# Side-chain substitutions in a minibinder against a ChsH2 OB-fold domain

A histidine marked the centre of the site, where a β-strand of the target gave way to a leucine-rich loop. The target was a ChsH2 C-terminal OB-fold domain-containing protein from the Terrabacteria group.

Target sequence: MASKGTVHTYTVLHLDLDGSPLAEPQIMAFVKLDGSDGGLVHRLGGVNPDEVEIGMTVEAVFKARGEREGSILDIEYFKPQ

Starting minibinder: HRRRRRRRYIFYLTFAGKKKGSSSSSEEPEKYTVEFEIEAEEGSEEEIIEKAEKMAEKLAEELGIDAEEFVLLFRAAVLALLS

This is the structural model for those sequences.
């Protein structure tokens, strides 16, 4: 159950495809999961672009949906720990 | 009439990554501002992604950053915009 990790790399997308500024720039990160050699590319939330750092510890926020057992596919985003 | 217009798509993004491991003596990450545009048939998701990824890969090579990591993150970000 790897729900925590560290930011390995990230990107911040500032414009919509029509060239207009996004009200909330989109932050995508490669998160290295604790306890494994693997990682995930996923959205970061609960953090401003200026606050993101490589090596930052993050934890998964799961979707409320499904009512099923949680799985890695149920991650809505990662947030700073 | 073949009315699918060609349109310019502009990308402006920040990428942060560590330098190649062998020279990570400072462990200081580098941040890059990347801006470019592509031309693609309007609404053609496949063409937009293909051309944008190609440009992203080229820029990563020119900047000396890991092209696989950069393209992976960039693709994810673009797909999110298209959805």
């Amino acid at each position: 159950m790897a729900s925590k990790g560290t930011v390995h790399t990230y990107t911040v997308l500032h414009l919509d495809l029509d060239g207009s500024p996004l009200a909330e720039p989109q932050i995508m990160a490669f998160v290295k999961l604790d306890g494994s050699d693997g990682g995930l590319v996923h959205r970061l939330g609960g953090v401003n672009p200026d606050e993101v750092e490589i090596g930052m510890t993050v934890e998964a926020v799961f979707k409320a949906r499904g009512e099923r057992e949680g799985s890695i596919l149920d991650i809505e985003y990662f947030k700073p720990q | 009439h073949r009315r699918r217009r060609r349109r310019r798509y502009i990308f402006y993004l920040t990428f942060a990554g560590k330098k190649k491991g062998s020279s990570s003596s400072s462990e200081e990450p580098e941040k890059y501002t990347v801006e470019f545009e592509i031309e693609a048939e309007e609404g053609s998701e496949e063409e937009i992604i293909e051309k944008a990824e190609k440009m992203a890969e080229k820029l990563a090579e020119e900047l000396g950053i890991d092209a696989e990591e950069f393209v992976l993150l960039f693709r994810a970000a673009v797909l999110a915009l298209l959805s």

The binder's first strand paired with target Y10, V12 and H14, the histidine in question, while its second helix lay across the neighbouring sheet. All structures and outcomes here came from a prediction model and are informed estimates, with nothing measured. Each candidate was built on the current lead, the best design to that point, and compared with it. Substitutions always refer to the binder.

## 1. A77V

A77V lowered predicted affinity sharply. On the helix, alanine had rested against target L13, whereas valine also reached target T11 and M28. Binder T14 lost a hydrogen bond to target T11, suggesting that the branched side chain crowded the strand pairing.

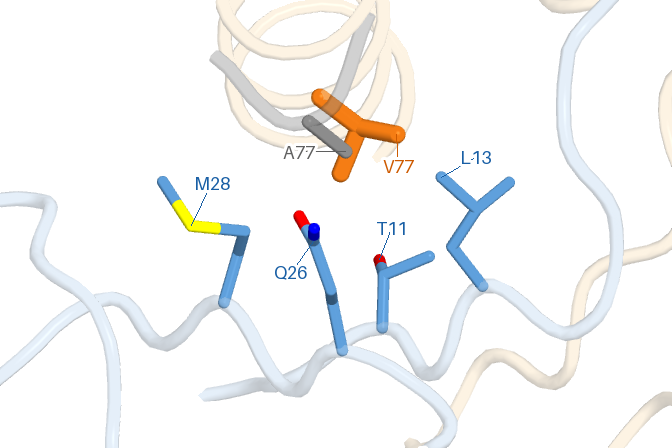
A77V with target T11, L13, Q26 and M28; in close-ups the old side chain is gray, the new one orange and the target blue. Dashes in these pictures mark polar contacts in a single prediction; some don't hold up in repeat predictions, and the text doesn't count them.

## 2. A76M and L81F

With A76M and L81F, the modelled interaction got weaker. Both helix positions extended their reach, M76 to target V41 and F81 to target Q26, but binder A77 left target L13. The added bulk may have disturbed the helix's seating.

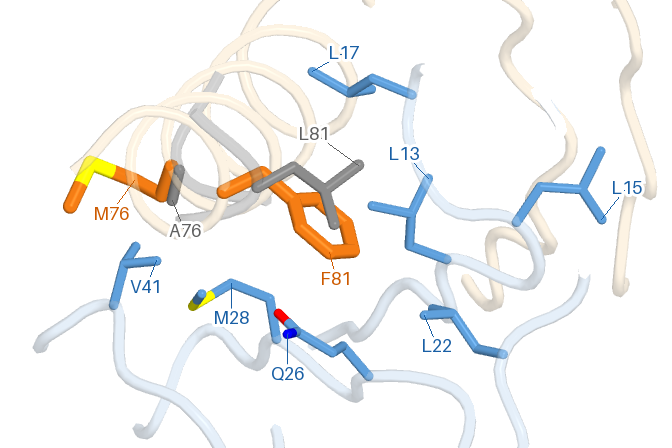
L81F and A76M with target L13, L17, L22, Q26, M28 and V41.

## 3. A16V and A77T

The calculation disfavored A16V with A77T. V16 kept alanine's strand contacts with target Y10 and I54. T77 hydrogen-bonded to target T11, but binder T14 lost its bond there, as it had with the similarly branched V77.

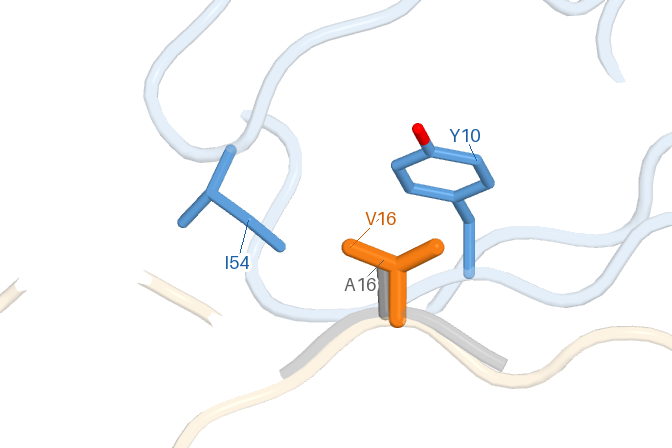
A16V with target Y10 and I54.

## 4. Y9R and L81V

Y9R and L81V gave lower predicted affinity. On the strand, arginine still lay against target L17, as tyrosine had. The shorter V81 exchanged target L22 for D16, probably a poorer partner for a hydrocarbon side chain.

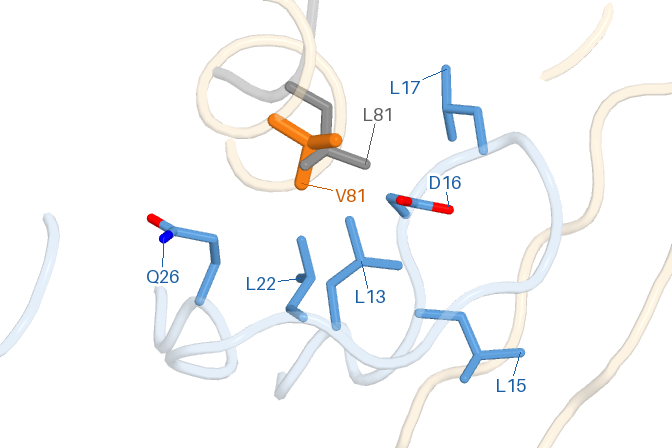
L81V with target L13, D16, L17 and L22.

## 5. T14S and L73F

T14S with L73F was strongly disfavored, and the model could not place the binder reliably. T14 had anchored the strand at target T11, V12 and H14, while L73 had sat among target T9–T11, M28–F30 and V41. Either substitution could have been responsible.

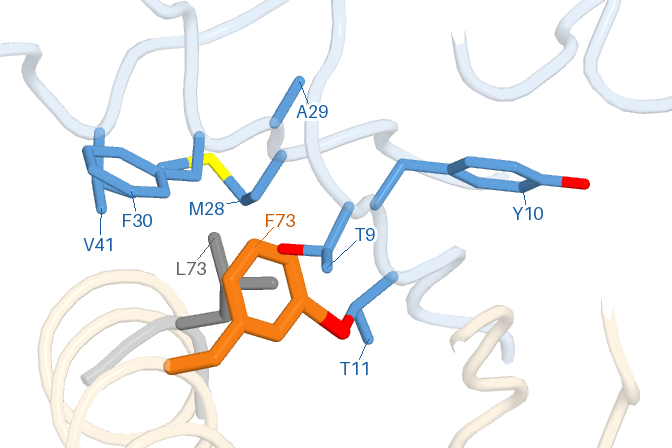
L73F with target T9–T11, M28–F30 and V41.

## 6. I10P

I10P raised predicted affinity and became the current lead. Isoleucine had only grazed the target loop, whereas proline settled against target L15 and G19. Its ring restricts the backbone and may have held this end of the strand in a shape suited to the loop.

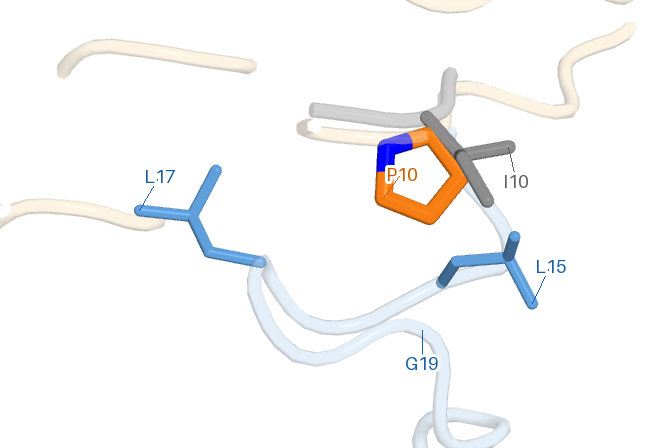
I10P with target L15, L17 and G19.

## 7. L13K, F15G and A77M

The modelled interaction weakened with L13K, F15G and A77M. The binder shifted: K13 abandoned target L13, G15 made no consistent contact, and M77 kept target L13 but lost M28. Salt bridges from binder R3 and R5 to target D18 apparently could not compensate for lost loop packing by binder P10 and F11.

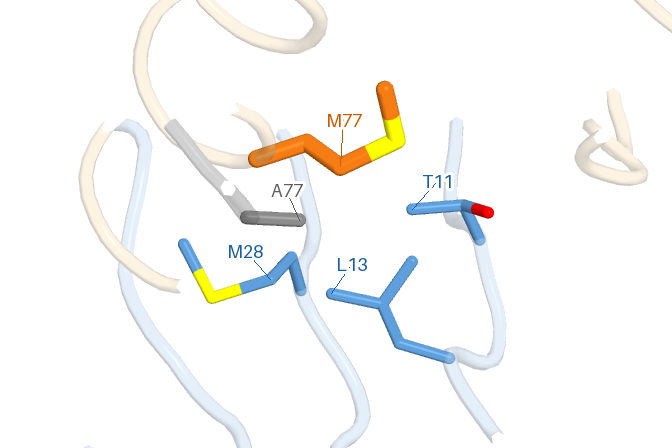
A77M with target T11, L13 and M28.

## 8. P10S, P29V and E69N

Predicted affinity was far lower for P10S, P29V and E69N. Serine only brushed the loop that proline had fitted, and N69 on the helix lost glutamate's hydrogen bond to target H8. V29, in a binder loop, still met target I54, making the other two substitutions likelier causes.

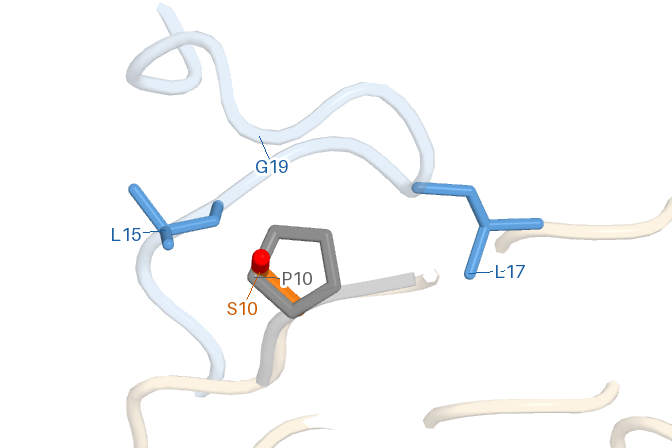
P10S with target L15, L17 and G19.

## 9. P10I, L73P and A76I

P10I, L73P and A76I were together disfavored. I10 gained a backbone bond to target L17, and I76 reached target V41. However, P73 touched only target M28 and A29, and binder A16 lost its backbone pairing with target Y10. Proline may also have distorted the helix.

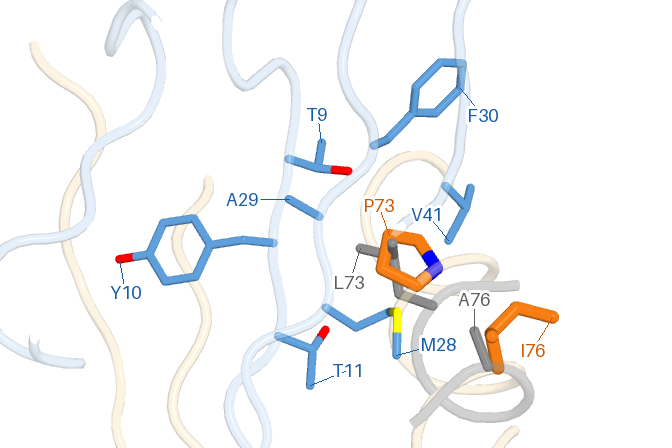
L73P and A76I with target T9–T11, M28–F30 and V41.

## 10. F15M, L73W and L81R

F15M, L73W and L81R made the modelled interaction much weaker. W73 hydrogen-bonded to target T9, but neighbouring binder L72 and A76 lost their packing, as though the large ring had propped up the helix. R81 gave up target D16 and L22, while position 15 remained marginal.

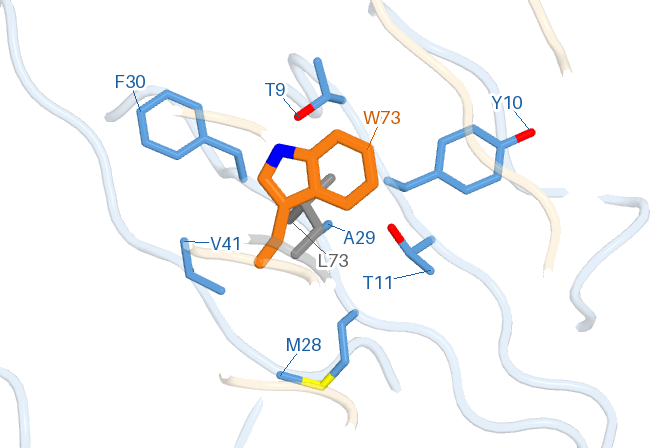
L73W with target T9–T11, M28–F30 and V41.

## 11. L13K, F15Y and A76R

The calculation strongly disfavored L13K, F15Y and A76R. K13 kept contact with target L13 and bonded to target T11, R76 bonded to the backbone of target V41, and Y15 remained peripheral. Burying two charges against largely nonpolar surface plausibly cost more than these bonds returned.

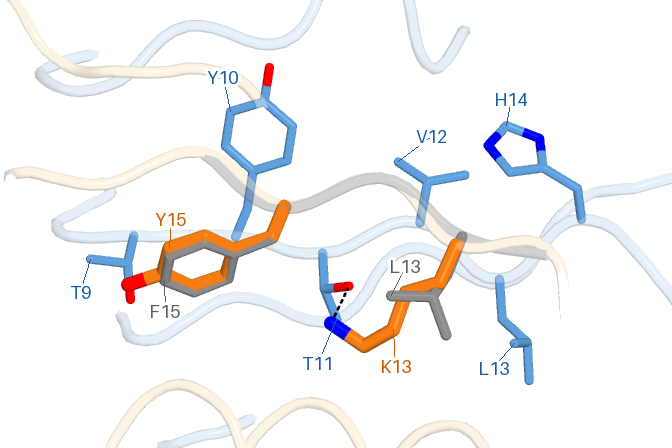
L13K and F15Y with the target segment T9–H14.

## 12. L72A and A80N

Predicted affinity was higher with L72A and A80N, and both were carried forward. A72 largely relinquished target V41. Where A80 had scarcely reached target Q26, asparagine hydrogen-bonded to it and lay against target M28. Pairing two amides may have helped, although neither substitution was tried alone.

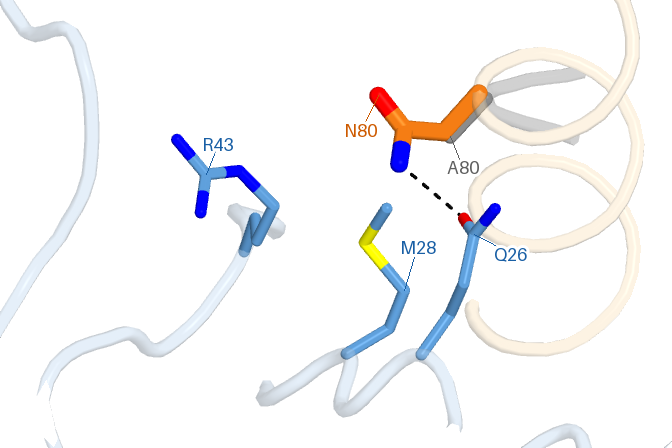
A80N with target Q26, M28 and R43.

## 13. P10I and Y12M

P10I with Y12M cut predicted affinity steeply. Isoleucine again fitted the loop loosely, and binder N80 lost target M28. M12 preserved tyrosine's contacts with target H14 and L15, though a flexible chain may cover them less well than a ring.

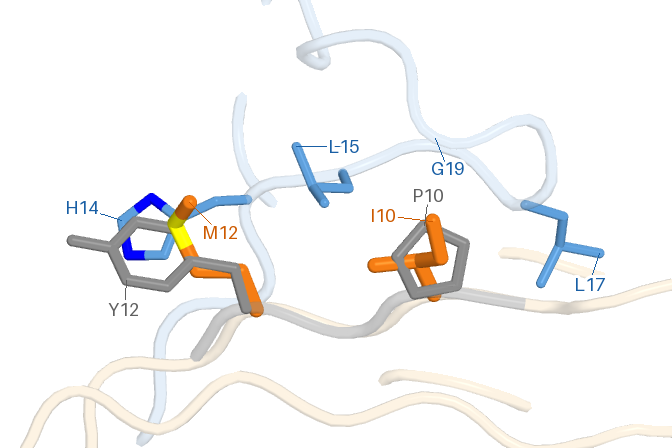
Y12M and P10I with target H14, L15, L17 and G19.

## 14. K31M and F70Y

The modelled interaction became much weaker with K31M and F70Y. Position 31, on the second strand, only skimmed target Y10 before and after, while helix position 70 lost a faint contact with target T11. These contacts did not explain so large a loss.

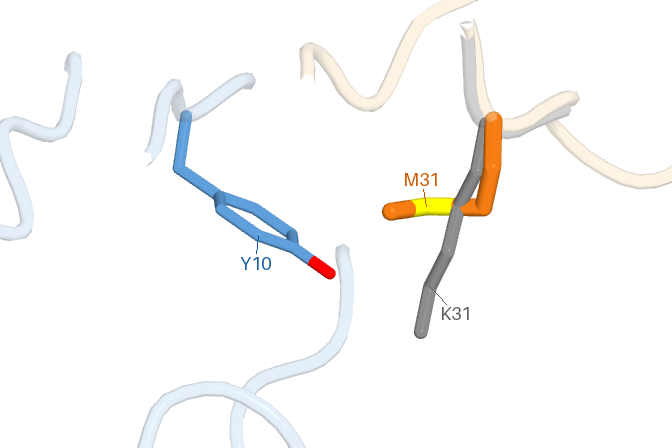
K31M with target Y10.

## 15. F11A

F11A alone produced a large fall in predicted affinity. Phenylalanine had packed against target L17, which alanine could not reach, and binder A76 and L81 also lost contacts. The ring probably both covered the loop leucine and supported the adjacent helix.

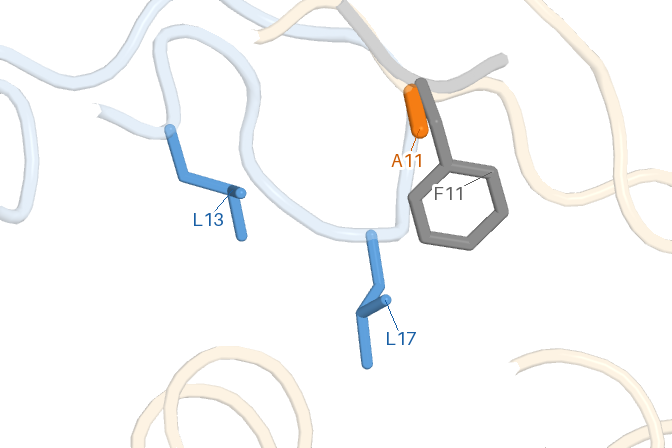
F11A with target L13 and L17.

## 16. T14N, G17L and L73T

T14N, G17L and L73T strengthened the modelled interaction, giving a new current lead. N14 kept the bonds to target V12 and H14 and added packing on V12, but lost the bond to target T11. The smaller T73 touched less of the sheet than leucine, yet hydrogen-bonded to T11, perhaps satisfying its hydroxyl. Binder L17 stayed peripheral, while adjacent K18 reached target I54. The individual contributions could not be separated.

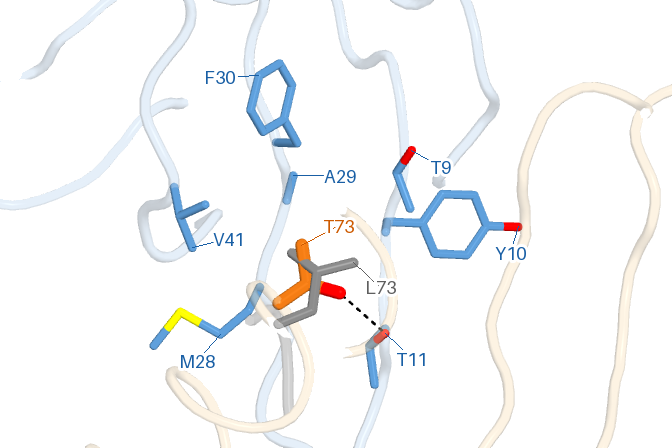
L73T with target T9–T11, M28–F30 and V41.

## 17. L13A, L17D and A72K

L13A, L17D and A72K reduced predicted affinity. A13 lost leucine's packing against target L13, D17 met target T9, and K72 still only grazed target V41. Binder F11, N14 and K18 also lost packing, suggesting a loosening along the strand.

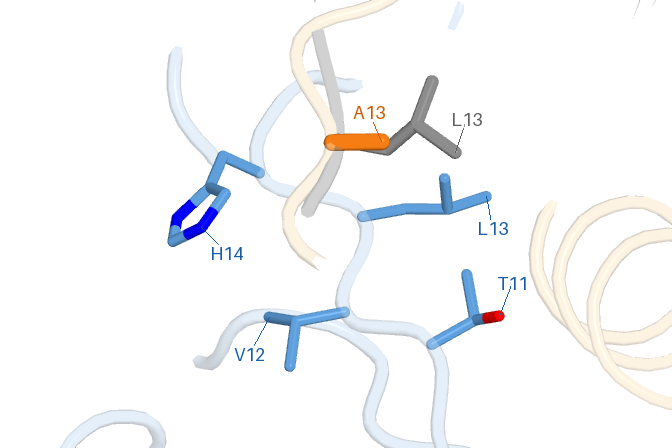
L13A with target T11, V12, L13 and H14.

## The final design and the target's preferences

Candidate 16 was the best overall, combining I10P, T14N, G17L, L72A, L73T and A80N. Its interface was confidently modelled, and its predicted affinity was far higher than that of the starting design.

Final sequence: HRRRRRRRYPFYLNFALKKKGSSSSSEEPEKYTVEFEIEAEEGSEEEIIEKAEKMAEKLAEELGIDAEEFVATFRAAVLNLLS

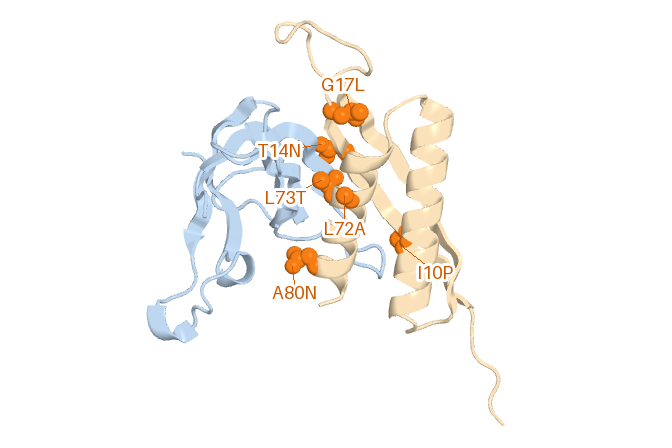
The final complex, with the target pale blue, the binder pale orange and side chains differing from the start as orange spheres.

The predictions favored a binder strand paired through positions 12, 14 and 16 with target H14, V12 and Y10. Proline at 10 and phenylalanine at 11 suited the target's hydrophobic loop, and only these preferences and alanine over valine at 77 were isolated by single substitutions. The best design also kept tyrosine at 12 and leucines at 13 and 81, beside the target's leucines.

On the helix, the calculation favored alanines at 76 and 77, over target M28 and L13, and polar side chains facing polar partners: binder E69 with target H8, T73 with target T11, and N80 with target Q26. The features to avoid, judging mostly from combined substitutions, were larger residues at 76 and 77, aromatics or proline at 73, and charges at 13, 76 or 81. Extra contacts often accompanied weaker predicted binding, so a close fit of strand and helix appeared to matter more than reach.